Q: A tryptophan sits on one strand of this site, a broad aromatic face among charged and aliphatic side chains. It belongs to a single-stranded DNA-binding protein from Burkholderiales, and the binder is a nanobody.

The target: MIDGLVAGRLYGEAERRTDRAGKAYSLAKVRASTAEGEVLFVNVIAFDDDLCASLHRLRDGDSVALSGSLNPRVWTDKQGNARPALDMVAHRLISMPISDAEQ

The starting nanobody: QVQLQESGGGLVQAGGSLRLSCTASGRTFGTVAMGWFRQAPGKDREFVAAIILSFGLTDNAGSVKGRFTISRDNAKNTVYLQMNSLKPEDTAVYYCAAGGGFRLRASNPDNYWGQGTQVTVSS

Computed backbone of the complex, before any changes:
Amino acid sequence: MIDGLVAGRLYGEAERRTDRAGKAYSLAKVRASTAEGEVLFVNVIAFDDDLCASLHRLRDGDSVALSGSLNPRVWTDKQGNARPALDMVAHRLISMPISDAEQ
Amino acid sequence: QVQLQESGGGLVQAGGSLRLSCTASGRTFGTVAMGWFRQAPGKDREFVAAIILSFGLTDNAGSVKGRFTISRDNAKNTVYLQMNSLKPEDTAVYYCAAGGGFRLRASNPDNYWGQGTQVTVSS
């Protein structure tokens, strides 16, 4: 299991869903930059109610730091280029006091 | 590259049922979500249902909730759309889609699409 932290900005808004069996979860996308300045989109899924609530208080462009389980992927775009992607099952929002104080 | 092959479309009477299948082949290991969209003549392609393959978590458009069920068989790289209680307004070309993120959106230019299968519901 690969666990880690991703810090970036929320891309769009978190989306709340309820599965056919009644299981609630949230989806989000985080725009992060690599050390070399390349943009990577992290696909986030969250199941914890408190975490989901916190995600839904965020807006597009808000700073966010999440910890959880990571799964690296390769996605081939329509032009045939391999694109790195990163999936996360988020367990914690690492709330940054700077974000609250700056708003 | 990912190829998507739909099957199971056809003509059915209102109130009837159909089961659509979509099998993914090629470089499928990057596929995270699969699902179904539909397009009636003169209308935009609309979301029907999606499944996140690794979790089996589903999402359905409100207009088909309770009537359509999406499911998966990951060993066969296949998703199914069971369509019950069909109505004439369900008449459309149904397209399978595959994407690399949890959210499957018609506007994502990186989605893979099948060629579509016609579903026609007669009164």

How do they meet?

A: All structures and binding changes here are computed predictions, not measurements. Numbering runs sequentially along each chain, with no antibody scheme. The nanobody's CDR2 covers target D19, Y25, I45 and F47. In CDR3, F102 lies among target L27, N43, V44, I45 and D87, while Y112 rests on that tryptophan, W75. Mutations are always in the nanobody, and each mutant is compared with the parent, the best design so far.

Q: What does F55->L/L57->V do in CDR2?

A: It gives a predicted loss. Position 55 keeps target I45 and V89 but leaves F47, while position 57 trades target D19 for I45. Binder I52 also slips off target L27. Shrinking both side chains may cover this hydrophobic patch less well.

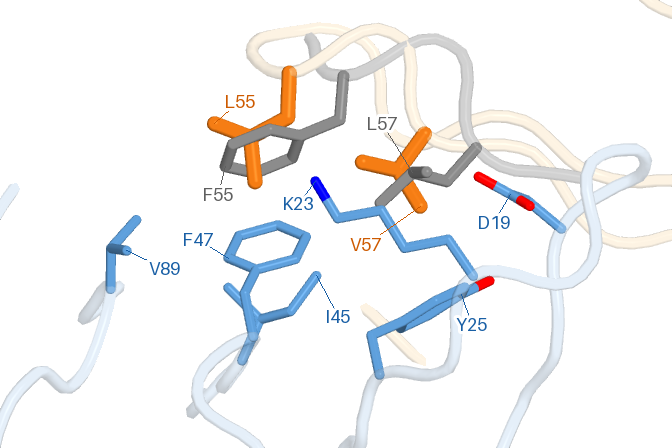
F55->L/L57->V beside target Y25, I45, F47 and V89, with old side chains gray, new ones orange and target residues blue. In every panel, a dashed line is a polar contact in that particular model; the text follows the consensus of the predictions, so the two can differ.

Q: And R103->K/Y112->N, in CDR3?

A: A large predicted loss, with no reliable placement of the nanobody. In the parent, R103 hydrogen-bonds to the backbone of target E13 and lies against E15 and L27. Y112 touches target W75 and bonds to the T76 backbone. Lysine keeps the charge but has fewer hydrogen-bond donors, and asparagine lacks a ring; either could matter.

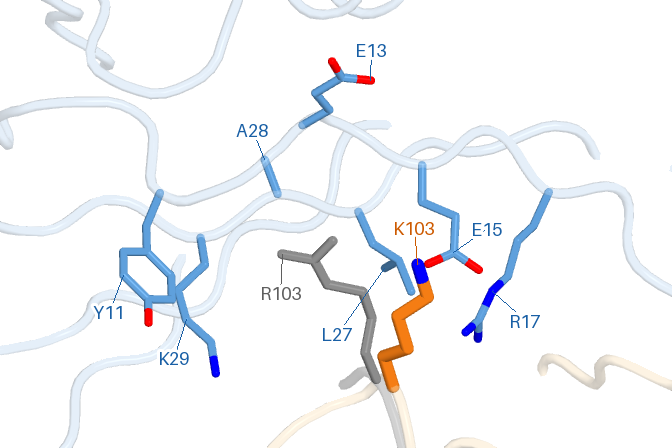
R103->K laid onto the parent's pose, near target E13, E15 and L27.

Q: What about G30->N in CDR1 with F55->V?

A: The predicted loss is large, and the binding mode becomes uncertain. G30 only grazes target R73, V74 and W75, where a side chain may be hard to accommodate. Valine may also be too short to replace F55 on target I45, F47 and V89.

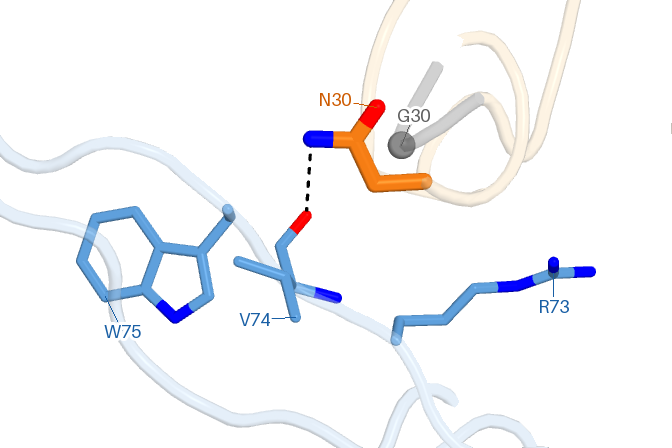
G30->N near target R73, V74 and W75.

Q: How does L57->R/N111->T fare?

A: Predicted binding is essentially unchanged, so the parent stays. Arginine leaves target D19 but still lies against Y25 and F47, probably through its aliphatic stem. Position 111 bonds to target K78 through its backbone, which threonine does just as asparagine did.

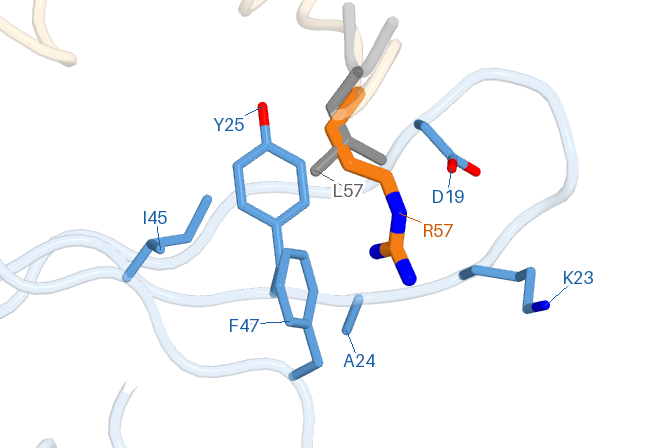
L57->R beside target D19, Y25 and F47.

Q: G100->V/R103->G?

A: This brings a large predicted loss and no trustworthy complex. Glycine removes the side chain that reached target E13, E15 and L27. Valine adds branched bulk where G100 just brushed target N43 and W75. The two effects cannot be separated.

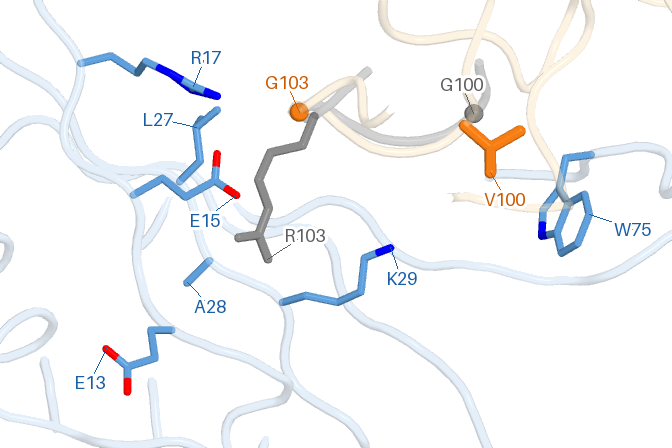
G100->V/R103->G with target E13, E15, L27 and W75.

Q: What happens with G100->P/G101->D?

A: A predicted gain, and this mutant becomes the parent. The glycines made only glancing contact. Now P100 lies against target W75, its backbone hydrogen-bonds to N43 and R73, and D101 forms a salt bridge with target K29. Binder Y112 shifts from W75 to K78, and binder R27 reaches target T76. Loop stiffening and charge pairing are both plausible contributors.

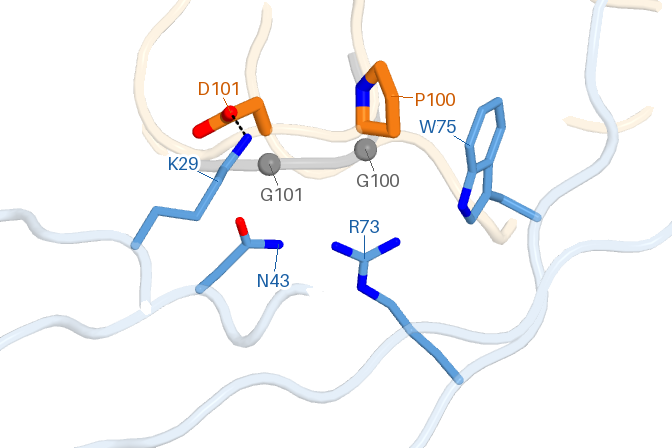
G100->P/G101->D among target K29, N43, R73 and W75.

Q: From there, G30->N/P100->R?

A: The result is a large predicted loss. Both positions lose their backbone bonds to target R73, although N30 finds V74 and R100 keeps N43 and W75 while adding T76. Further along CDR3, binder N111 and Y112 lose their bonds to target K78 and T76. The larger side chains seem to displace the loop.

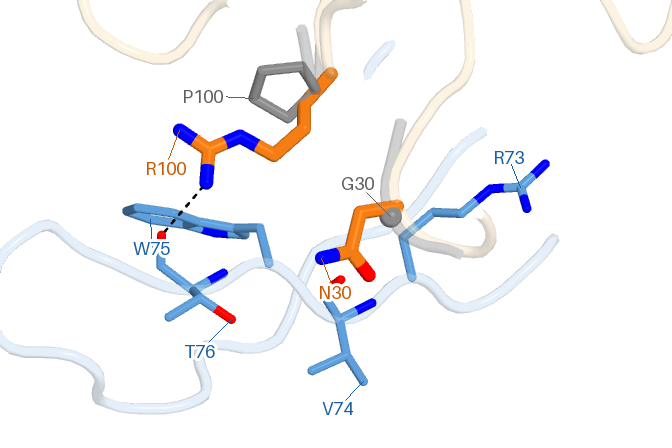
G30->N/P100->R along target R73, V74, W75 and T76.

Q: And G30->S with I52->R in CDR2?

A: That makes a large predicted loss. S30 touches target W75 and T76 but lacks glycine's backbone bond to R73. Position 52 leaves target L27, and its arginine bonds to Y25 while sitting close to R17, another positive charge. Repulsion and the missing backbone bond could each be costly.

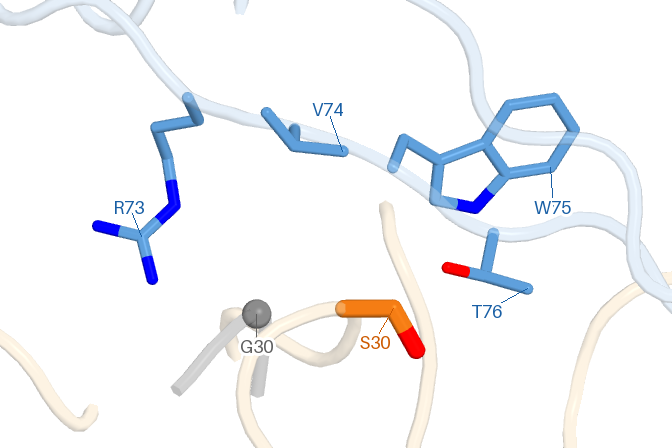
G30->S next to target R73, W75 and T76.

Q: What comes of V32->A in CDR1 with F55->L?

A: A predicted gain, and both are carried forward. Alanine nearly withdraws from target R73, and L55 keeps only I45, giving up F47 and V89. Binder I52 and L57 also close in on I45, and R103 bonds to the backbone of target L27, so the surface may settle differently. F55->L was also part of a losing pair, so its effect may depend on the accompanying mutation.

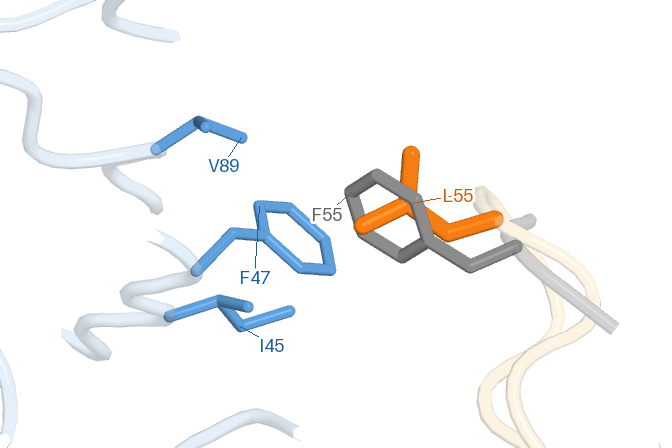
F55->L by target I45, F47 and V89.

Q: F29->S/R103->N?

A: This is a predicted gain and gives a new parent. Binder F29 hardly reached target V74, and serine makes no lasting contact. Where R103 bonded to the backbone of target E13 and L27, N103 bonds to E15 and R17 and lies against L27. A neutral amide both donates and accepts hydrogen bonds, which may suit these opposite charges, though F29->S could share the credit.

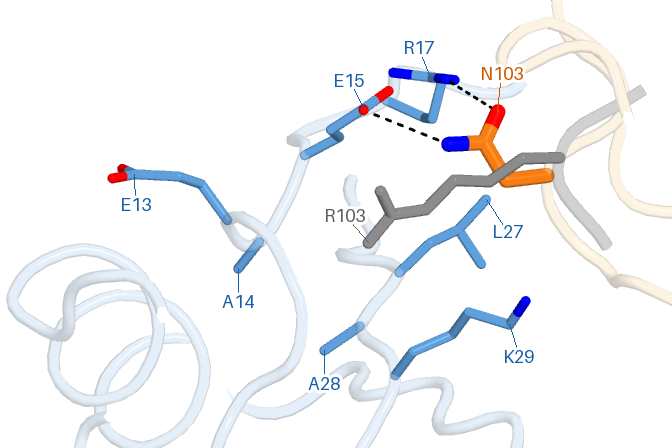
R103->N among target E13, E15, R17 and L27.

Q: How about P109->G/Y112->V?

A: The pair shows a predicted loss. Position 109 loses its backbone bond to target K78. Y112 spanned target W75 and K78 and bonded to the backbone of T76 and D77, whereas valine retains only W75. A looser loop with a shorter side chain probably holds this edge less well.

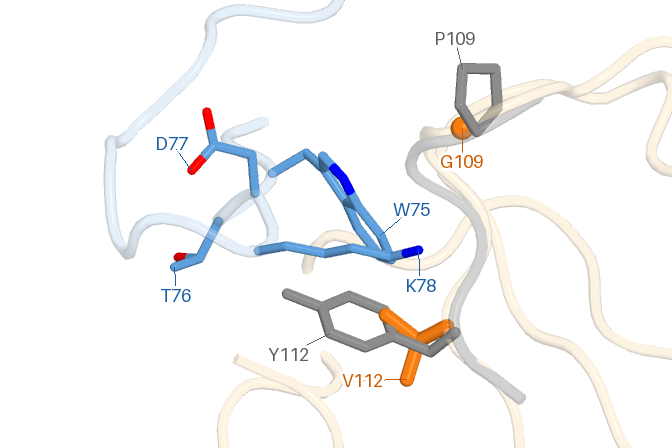
P109->G/Y112->V along target W75, T76, D77 and K78.

Q: What does F102->L/R105->K change?

A: Little in predicted binding, and it is not kept. Leucine holds target N43, I45 and D87 but lets go of L27 and V44. K105 remains near the like charge of target R17 and adds a salt bridge to E15. Either both are tolerated or their effects cancel.

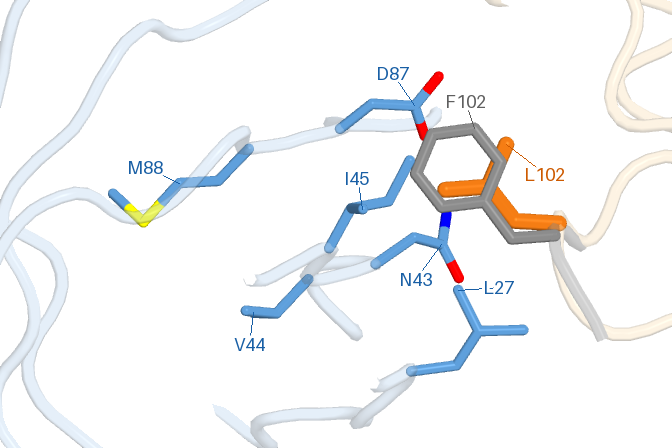
F102->L among target L27, N43, V44, I45 and D87.

Q: And P100->G/D101->G, which restores the starting glycines?

A: The prediction stays about level, and the parent stands. G100 keeps the backbone bond to target R73, but the contacts with N43 and W75 go, as does the salt bridge from position 101 to target K29. The contacts don't explain why this costs so little. The earlier gain may depend on a background that has since changed.

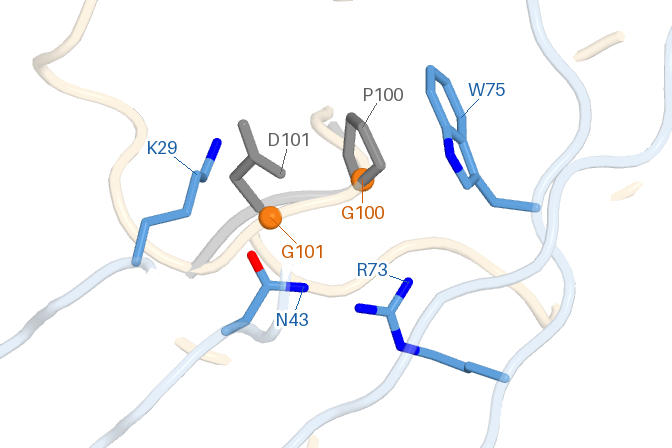
P100->G/D101->G with target K29, N43, R73 and W75.

Q: L57->F/P109->V?

A: There is no appreciable predicted change. Phenylalanine keeps leucine's contacts with target D19, Y25 and F47 and adds K23, without evident benefit. Valine preserves the backbone bond to target K78, so that bond does not require proline.

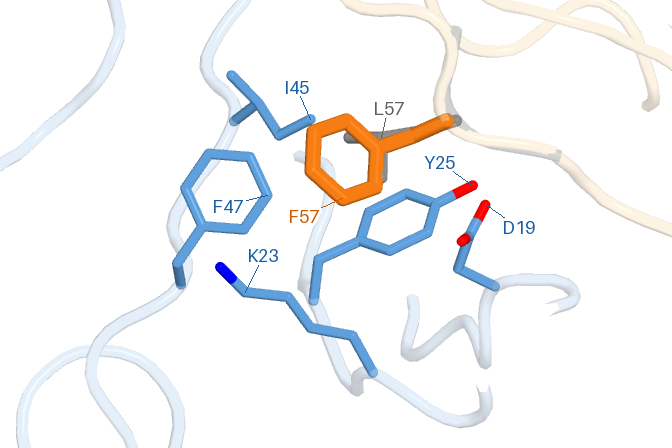
L57->F beside target D19, K23, Y25 and F47.

Q: What about G99->R/Y112->K?

A: They produce a predicted loss. G99 only skimmed target W75, and neither new side chain finds a stable partner, so all of tyrosine's contacts from target W75 to K78 vanish. Added positive charge may be unwelcome near target R73 and K78.

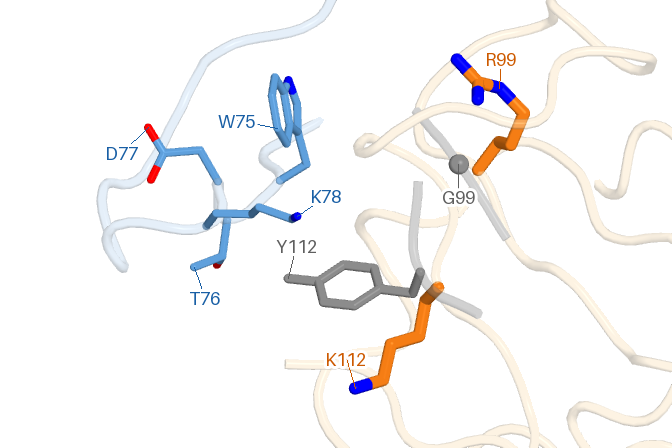
G99->R/Y112->K near target W75, T76, D77 and K78.

Q: How does N103->P/Y112->L compare?

A: It comes out as a predicted loss. Proline still touches target L27 but cannot make asparagine's bonds to E15 and R17. Leucine keeps target K78 while losing W75 and the bonds to T76 and D77. Both mutations preserve some nonpolar contact and discard hydrogen bonds, a likely reason for the decline.

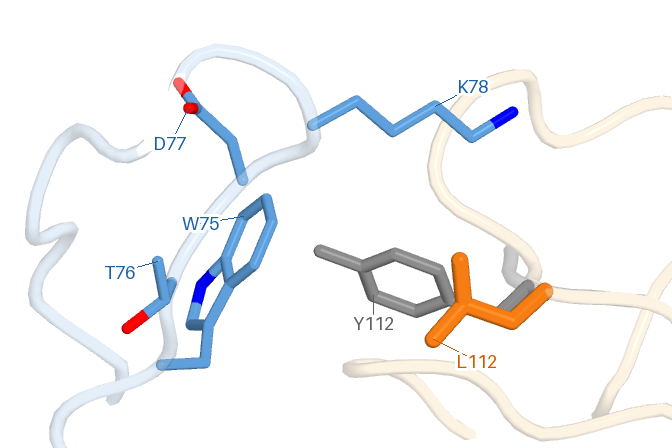
Y112->L beside target W75, T76, D77 and K78.

Q: D101->P/N103->G?

A: A large predicted loss, with no dependable docking. The side chains that paired with target K29, E15 and R17 are gone. Since D101 was removed earlier at little cost, suspicion falls on losing N103 or on proline distorting the loop next to binder F102.

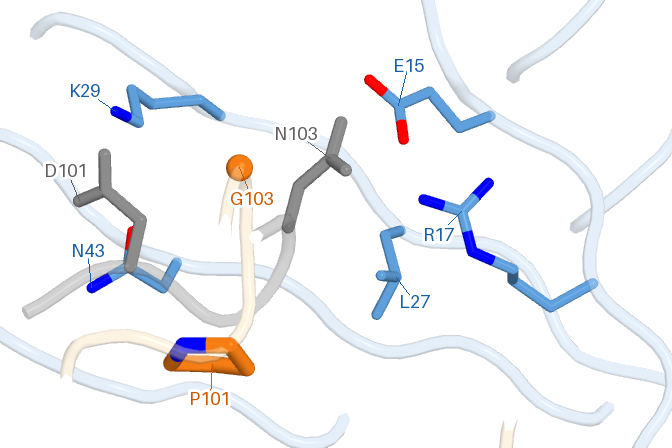
D101->P/N103->G with target E15, R17, L27 and K29.

Q: And P100->M/D110->Y?

A: Here the predicted loss is large. Methionine keeps target R73 and W75 but drops the bond to N43. D110 was at the fringe of target W75 and K78, and tyrosine finds no steady contact. Binder N103 also loses its bonds to target E15 and R17, suggesting that the added bulk shifts CDR3.

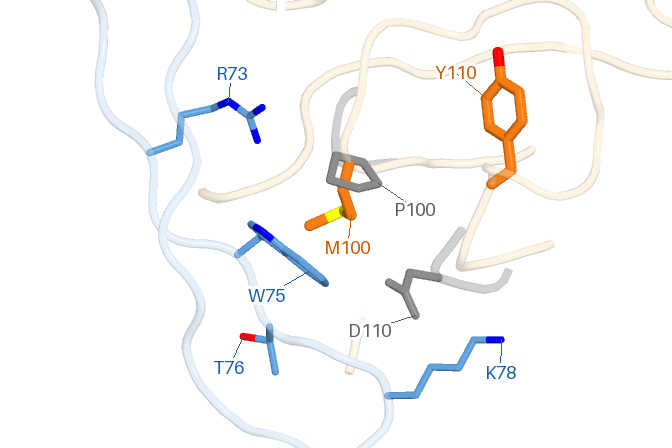
P100->M/D110->Y near target R73, W75, T76 and K78.

Q: What does R27->K in CDR1 do with P100->D?

A: Predicted binding holds about steady, and the parent is retained. Lysine touches target T76 as arginine did. D100 reproduces proline's backbone bonds to target N43 and R73 and its contact with W75, so these do not depend on the proline ring.

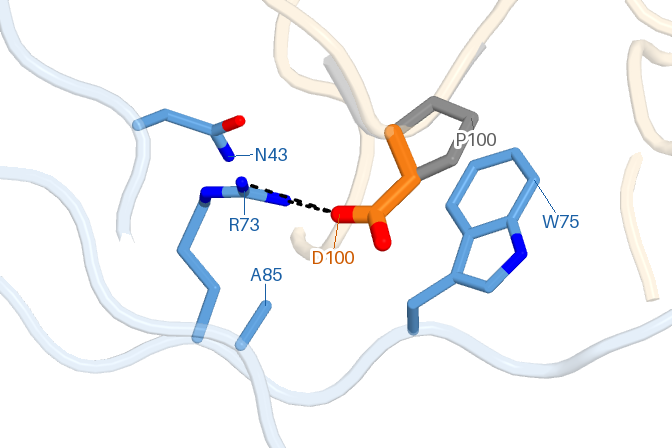
P100->D among target N43, R73 and W75.

Q: Which design comes out best overall?

A: The one carrying F29->S/V32->A/F55->L/G100->P/G101->D/R103->N. It shows a large predicted gain over the start, with a confidently modelled interface.

Its sequence: QVQLQESGGGLVQAGGSLRLSCTASGRTSGTAAMGWFRQAPGKDREFVAAIILSLGLTDNAGSVKGRFTISRDNAKNTVYLQMNSLKPEDTAVYYCAAGPDFNLRASNPDNYWGQGTQVTVSS

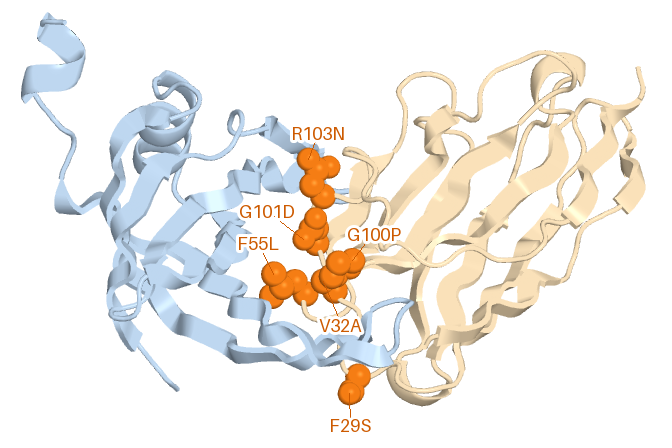
The whole final complex, with the target pale blue, the nanobody pale orange and side chains that differ from the start as orange spheres.

Q: What does this target want from a binder?

A: The predictions favor a CDR3 that combines hydrophobic contact with well-placed hydrogen bonds, though paired mutations leave individual contributions uncertain. In the binder, they favor tyrosine at 112 along target W75 to K78, and asparagine at 103 between target E15 and R17. Position 102 suits phenylalanine or leucine over target I45. Position 100 suits a compact residue whose backbone reaches target R73, and glycine at 30 bonds to the same arginine. The salt bridge from D101 to target K29 appears optional in the final background.

In CDR2, leucine at 55 covers target I45, and position 57 accepts leucine, phenylalanine or arginine against target Y25 and F47. Binder T58 bonds to target D19, R20 and Y25, and D59 pairs with R17, though neither was varied.

The predictions argue against replacing Y112, adding a side chain at 30, or putting glycine or proline at 103. They also disfavor mutants with valine, methionine or arginine at 100, and those that bring new positive charge to 52 or 99.